How does a protein loop get a grip on a surface where aromatic rings, charged side chains and exposed backbone sit side by side? The rings favor a nonpolar cover, while every polar group that loses its water needs a new partner. That is the problem our target, a NUDIX domain-containing protein, sets for a nanobody. All the structures here are computed rather than measured, and so is every verdict on whether a swap helps, hurts or leaves binding alone.

Here is the target: MKTQKFPHPTVGALIFNPEGKMLLVRTHKFHNKYVVPGGHIEVGEKMTDALIREAKEETGLDIYDLEFIFFQEFIQNKSFWKNMHFIFFDFACKTDSSDVILNNEAQSYVWVTLDEALELPIDSYTGNAIRELMKKREK

And here is the starting nanobody: QVQLVESGGGLVRTGGSLRLSCAASGSTDLIFPFKWYRQAPGLQREWIATIFNDGSIDYASSVEGRFTGSRENEETVYLYLNNLEPEDTAVYYCEVSLGPRGPSYWGQGTQVTVSS

Predicted complex (target, then binder):
Amino acid sequence: MKTQKFPHPTVGALIFNPEGKMLLVRTHKFHNKYVVPGGHIEVGEKMTDALIREAKEETGLDIYDLEFIFFQEFIQNKSFWKNMHFIFFDFACKTDSSDVILNNEAQSYVWVTLDEALELPIDSYTGNAIRELMKKREK
Amino acid sequence: QVQLVESGGGLVRTGGSLRLSCAASGSTDLIFPFKWYRQAPGLQREWIATIFNDGSIDYASSVEGRFTGSRENEETVYLYLNNLEPEDTAVYYCEVSLGPRGPSYWGQGTQVTVSS
């Protein structure tokens, strides 16, 4: 039986609009949970370039002021992607518009404060990134 | 990069059975889980089963005991629909994604219609 041979690196974008609210998107593939926009880092691509590309493709937004938050490791057997290995590199960033144009990856979106985000049905990795960013901003 | 084709839908009477299939092409270095969804007119798309890369299967409570999934190989899965009721009428879709942040690919769907 074929198995995954290498961890797959990914990026995630915590995008803030001019009102200081963060973007969450809702997707069928997470049972309609909210997640941040993001995607795979391609061979030969810097991860910051991957973040800019994925944000544009998935939301139509141009992002800037990328701030690395932290990384997370997805090695769990409990999700829809059992026996798979990913690395999440998560960034905070800004955009100048709240006008989102979704592609086919997500079905709806909201702009929320960080506290509001934690009250929504968000995936656990998105929640971890939000909490880490909140800790950094308290300092 | 991944294309999915569902087949096997049709018109059946209440209590009848069908076998749906989903075939993938353009695979990667991953053996991805296949998910089955359905969508009745005017309703949201509903998850009904996940056939994992190790062959294990989870079912939505609405279909558990009546529907049975199976994985033939890396590219093909089946869904056996038994004891069908009019409420099972929907377009049935399969989906794969290349991980939690990877792209999702959907087939065009196959119509299942259950008459009374």

At the outset, the binder's CDR3 loop sets Pro100 among target aromatic rings and pairs Arg101 with target Asp90, while CDR1, CDR2 and some framework residues add further contacts. We compare each variant with its parent, the best design so far. Swaps are always in the binder, and target residues are marked as such.

## Variant 1: CDR2

We begin with Thr50→Arg/Phe52→Asp, which is predicted to weaken binding. Arg50 reaches target Phe80, where threonine had no steady partner. But Phe52 lay against target Phe80 and Lys82, and aspartate only grazes the lysine. Losing that aromatic cover may cost more than arginine returns, so the parent stays.

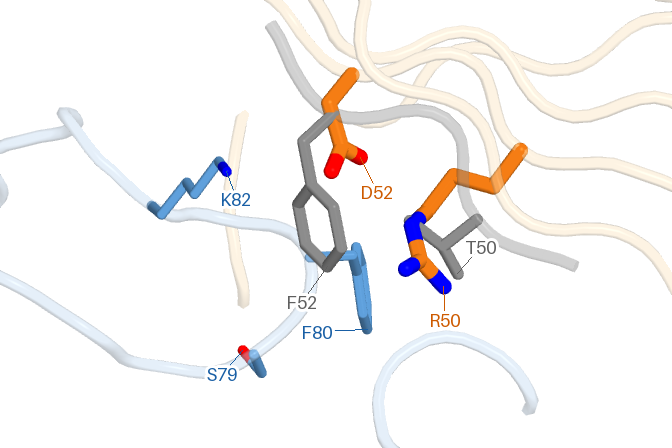
Thr50→Arg/Phe52→Asp, with old side chains gray, new ones orange, and target Ser79, Phe80 and Lys82 blue. Here and below, any dashes link polar atoms that lie close in one sampled model; the text follows the consensus of the predictions, so the two can differ.

## Variant 2: CDR3

With Leu98→Ser/Pro100→Leu, predicted affinity is far lower. In the parent, the Leu98 backbone hydrogen-bonds to target His40, and Pro100 nestles among target Phe30, Phe74, Trp81, Phe86 and Phe88. The variant cannot be placed reliably, so its contacts are unknown. Proline's rigid ring may shape this loop, though either swap could be responsible.

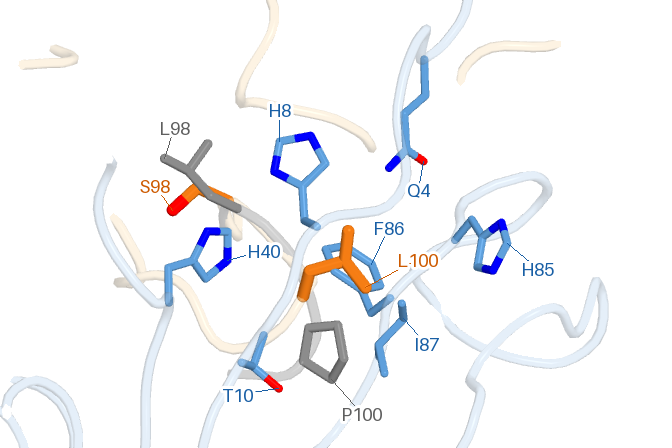
Leu98→Ser/Pro100→Leu laid onto the parent's pose, near target His8, Thr10, His40 and Phe86.

## Variant 3: CDR3

Gly99→Phe, on its own, is predicted to be severely damaging. Glycine lightly brushes target Lys29, Trp81 and Phe86; with phenylalanine, no trustworthy pose emerges. Perhaps there is no room for a ring, or the loop needs a bend that glycine makes easily.

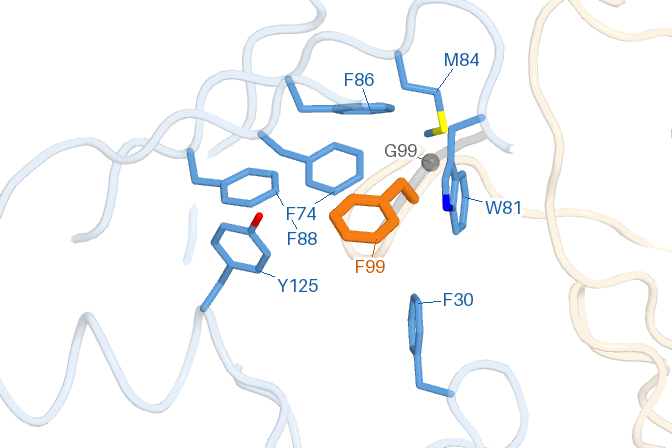
Gly99→Phe with target Phe30, Phe74, Trp81, Phe86 and Phe88.

## Variant 4: CDR2 and CDR3

Ser56→Asn/Ser104→Tyr is a much poorer predicted binder. Ser56 had hydrogen-bonded to target Lys82, and the Ser104 backbone to target Glu105. The new placement is too uncertain to read, so crowding by the bulky tyrosine is only a guess.

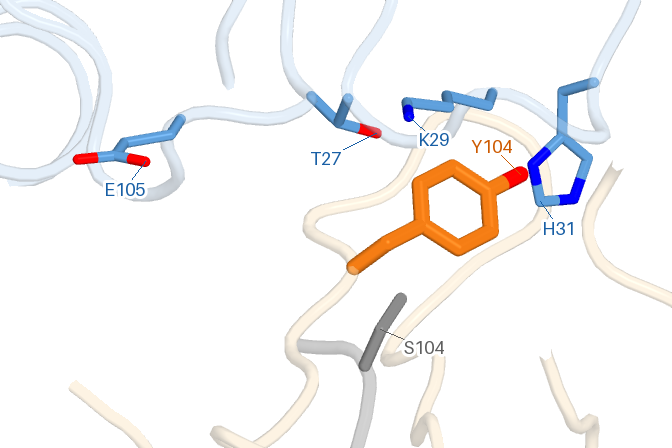
Ser104→Tyr with target Thr27, Lys29, His31 and Glu105.

## Variant 5: CDR1 and CDR2

Lys35→Met/Phe52→Tyr is predicted to strengthen binding. Lys35 had bonded to the backbone of target Lys29; methionine instead rests against target His28 and Lys29. Position 52 leaves target Phe80 and Lys82, and its tyrosine leans on target His31, hydrogen-bonding to that residue and to the backbone of target His28.

The whole pose shifts, and CDR1 gains backbone hydrogen bonds to target Lys2 and Lys82. A neutral side chain may suit the neighborhood of target Lys29 better than another positive charge, but we cannot credit either swap alone. Both go forward in the new parent.

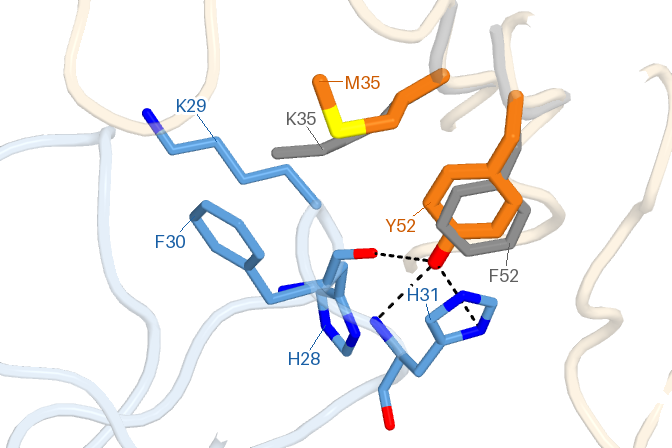
Lys35→Met/Phe52→Tyr, with the old binder laid onto the new pose, beside target His28, Lys29, Phe30 and His31.

## Variant 6: CDR1

Next comes Thr28→Ile/Met35→Lys, and predicted binding is weaker. The restored lysine touches target Lys29 but not target His28, and position 28 loses its backbone hydrogen bond to target Lys82 as the pose moves again. That fits a preference for methionine at 35, although isoleucine may share the blame.

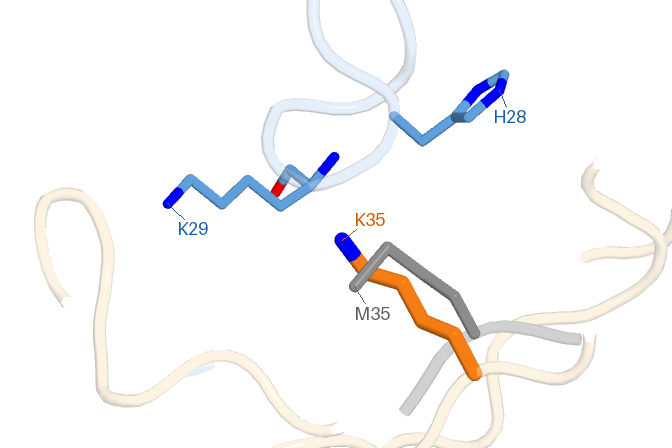
Met35→Lys beside target His28 and Lys29.

## Variant 7: CDR3

Pro103→Thr is predicted to be tolerated, with binding about unchanged. Proline's contact with target His40 gives way to a hydrogen bond from threonine to target Glu105. The trade appears even, and the parent keeps its proline.

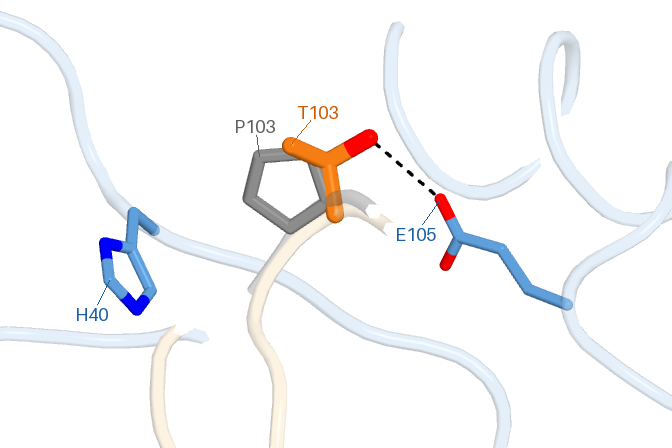
Pro103→Thr with target His40 and Glu105.

## Variant 8: CDR2

For Gly55→Trp/Asp58→His, predicted affinity is much lower. Tryptophan, like glycine before it, finds no steady partner. His58 still touches target His31 but hydrogen-bonds to target Asn32, whereas aspartate bonded to the histidine itself. CDR1 also loses backbone bonds to target Lys2 and Lys82. A carboxylate may be the better partner for target His31, or replacing glycine may strain the loop.

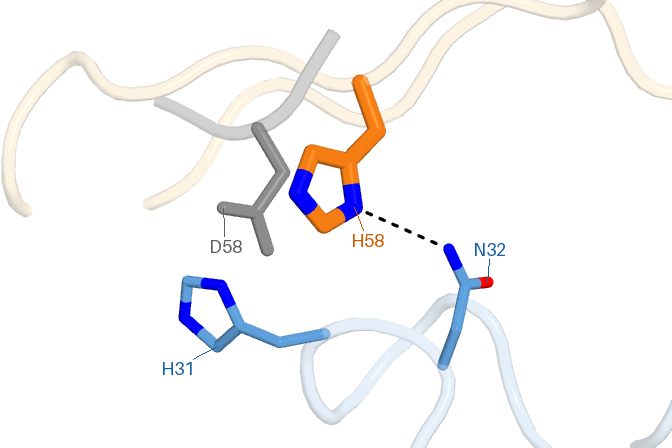
Asp58→His beside target His31 and Asn32.

## Variant 9: CDR1

Asp29→Gln/Leu30→Tyr is predicted to be damaging. Glutamine gives up aspartate's contact with target Lys2 and its backbone bond to target Lys82. Leu30 had fitted against target Gln4, His8 and Phe86; tyrosine keeps only the last, adding target Met84 and a bond to the backbone of target Phe6. Those gains apparently cannot repay the loss of leucine's fit, or of a negative charge near lysines.

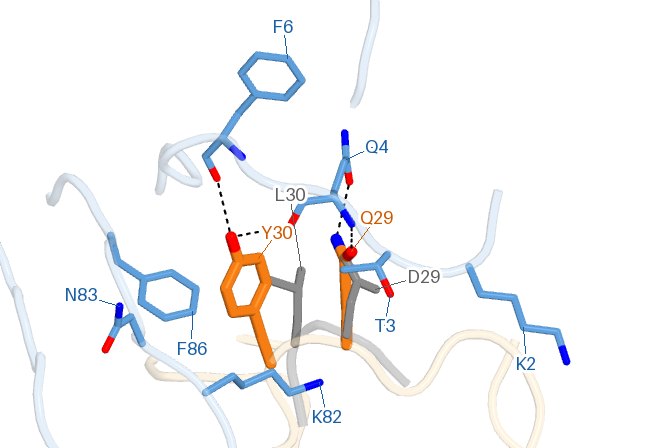
Asp29→Gln/Leu30→Tyr with target Lys2, Gln4, Phe6, Lys82 and Phe86.

## Variant 10: CDR1

Ile31→Val removes a single carbon, and predicted affinity is lower. Valine settles against target Lys82, which isoleucine only skimmed, yet its neighbors lose contacts with target Lys2 and Gln4. Isoleucine may therefore matter mainly by holding the loop in position.

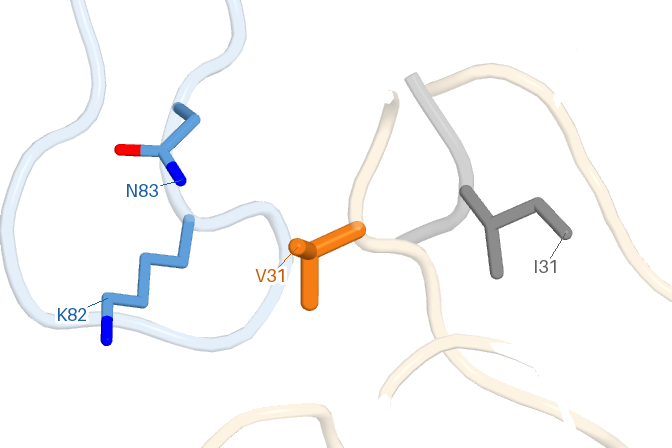
Ile31→Val, with the old binder laid onto the new pose, near target Lys82 and Asn83.

## Variant 11: CDR2

Tyr52→Phe/Ser56→Glu is a better predicted binder. Phenylalanine gives up tyrosine's hydrogen bonds and lies against target Lys29 and His31. Glutamate makes solid contact with target His31, which serine scarcely reached. Fuller coverage of this patch may explain the gain, though the swaps are not separated. Notice that the modelled hydrogen bonds of Tyr52 prove dispensable here. This variant becomes the parent.

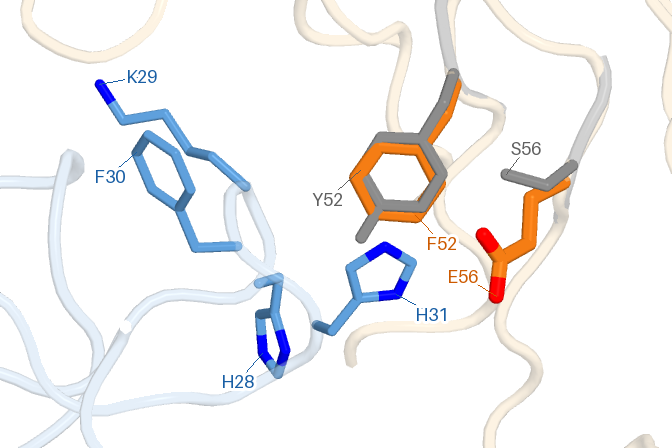
Tyr52→Phe/Ser56→Glu with target His28, Lys29, Phe30 and His31.

## Variant 12: CDR1

Thr28→Ile/Leu30→Asn is predicted to weaken binding. This time position 28 keeps its backbone bond to target Lys82. Asn30 stays on target Phe86 but exchanges leucine's close fit against target Gln4 and His8 for a hydrogen bond to that histidine. Leucine's nonpolar shape may be worth more than the bond, although Ile28 could also contribute.

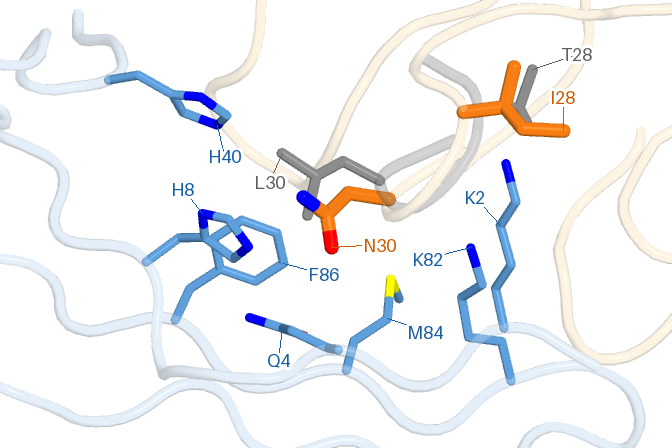
Thr28→Ile/Leu30→Asn with target Gln4, His8, Lys82 and Phe86.

## Variant 13: CDR1

Pro33→Val is predicted to be advantageous. Both side chains touch target Lys29, so the local contact does not explain it. Over in CDR2, however, Asn53 gains contact with target Phe80 and hydrogen bonds to the backbone of target Trp81, while Asp29 loses its backbone bond to target Lys82. Releasing proline's constraint may let the neighboring loop settle. Val33 is carried forward.

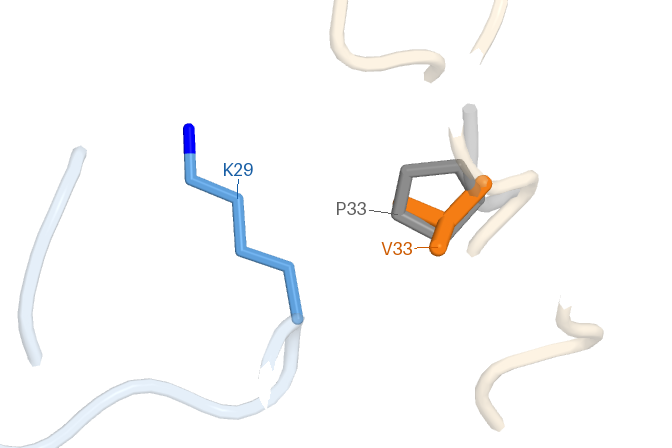
Pro33→Val beside target Lys29.

## Variant 14: CDR2 and CDR3

With Asp58→His/Arg101→Ser, predicted binding is far weaker. Arginine had stretched along target Thr10, Val11, Gly39 and Phe88, bonding to the valine's backbone and forming a salt bridge with target Asp90. Serine reaches only target Gly38 and Gly39. Losing that length and charge is a likely cause, but position 58 also loses its hydrogen bond to target His31.

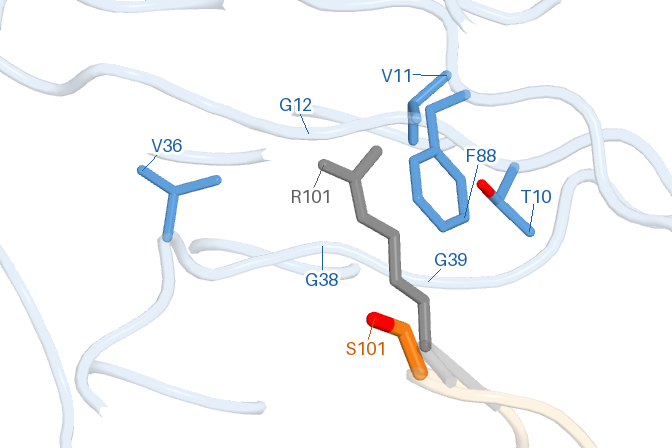
Arg101→Ser with target Thr10, Val11, Gly38, Gly39 and Phe88.

## Variant 15: CDR1 and CDR2

Leu30→Gly/Glu56→Ser is predicted to weaken binding greatly. Glycine abandons target Gln4 and His8 and merely grazes target Phe86, while serine falls back from target His31. Both side chains shrink, and the cost plausibly comes from uncovering separate patches at once.

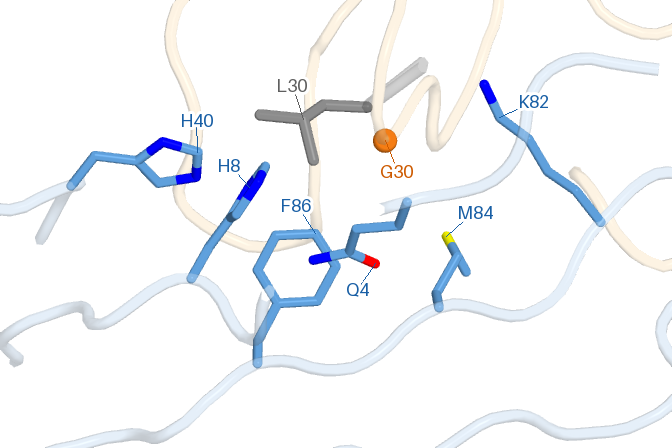
Leu30→Gly with target Gln4, His8, Met84 and Phe86.

## Variant 16: CDR3

Arg101→Phe/Gly102→Thr gives a far poorer predicted binder. Phenylalanine lies against target Val25, Val35 and Glu58, and arginine's salt bridge and hydrogen bond are gone. Thr102 touches target His40 but lacks glycine's backbone bond to target Lys29. Bulk alone seems no substitute for arginine, though losing glycine may hurt too.

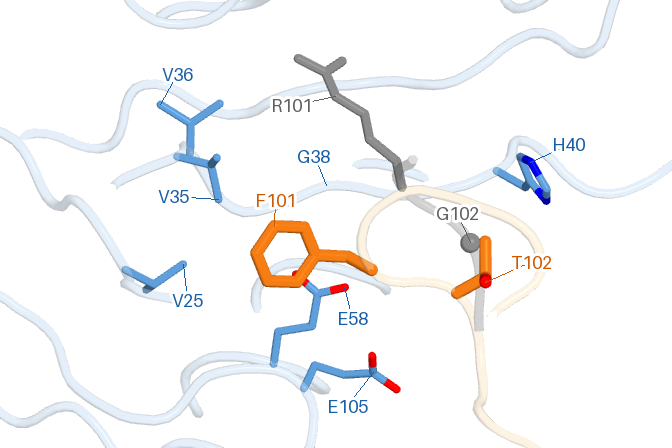
Arg101→Phe/Gly102→Thr with target Val25, Val35, His40 and Glu58.

## Variant 17: CDR2 and CDR3

For Glu56→Gln/Pro100→Trp, predicted affinity is much lower. Glutamine stays on target His31, without the charge. Tryptophan keeps proline's contacts with target Phe30, Phe86 and Phe88 but misses target Phe74, and Leu30 loses touch with target Phe86. The large ring may crowd a site that suits compact proline, though the lost charge could matter as well.

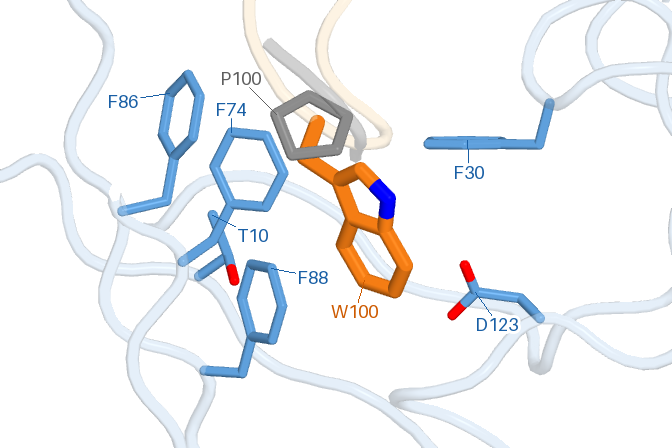
Pro100→Trp among target Phe30, Phe74, Phe86 and Phe88.

## What this target wants

The best design overall is variant 13, with far stronger predicted binding than the start and a confidently modelled interface. It carries Pro33→Val/Lys35→Met/Ser56→Glu, with position 52 back at phenylalanine.

Its sequence is: QVQLVESGGGLVRTGGSLRLSCAASGSTDLIFVFMWYRQAPGLQREWIATIFNDGEIDYASSVEGRFTGSRENEETVYLYLNNLEPEDTAVYYCEVSLGPRGPSYWGQGTQVTVSS

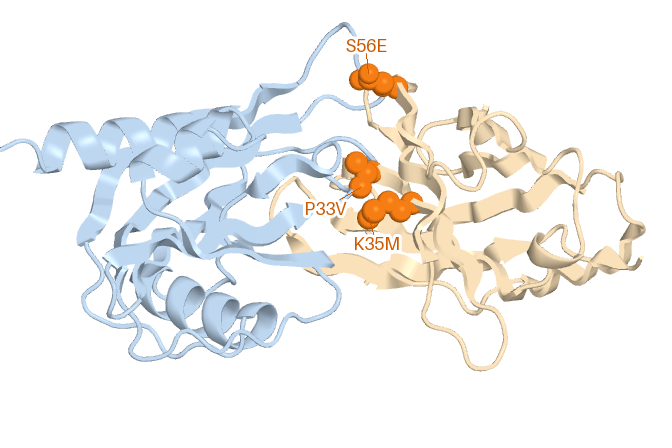
The whole final complex, with the target pale blue, the binder pale orange, and side chains that differ from the start as orange spheres.

The predictions favor a CDR3 with glycine at 99, compact proline at 100 among the target's phenylalanines, and long, positive arginine at 101 reaching target Asp90. Position 103 is more forgiving, accepting proline or threonine.

Along the target loop from His28 to His31, they favor nonpolar Val33, Met35 and Phe52, with acidic Glu56 and Asp58 beside target His31. Asn53 supplies hydrogen bonds to the backbone around target Trp81. In CDR1, they favor leucine at 30, against target Gln4, His8 and Phe86, with isoleucine next door. Single swaps support the preferences at 31, 33 and 99; the others rest on paired swaps or modelled contacts.

Finally, the predictions argue against adding bulk at the CDR3 tip, shrinking the side chains at 30 and 101, and giving up a close nonpolar fit just to gain a hydrogen bond.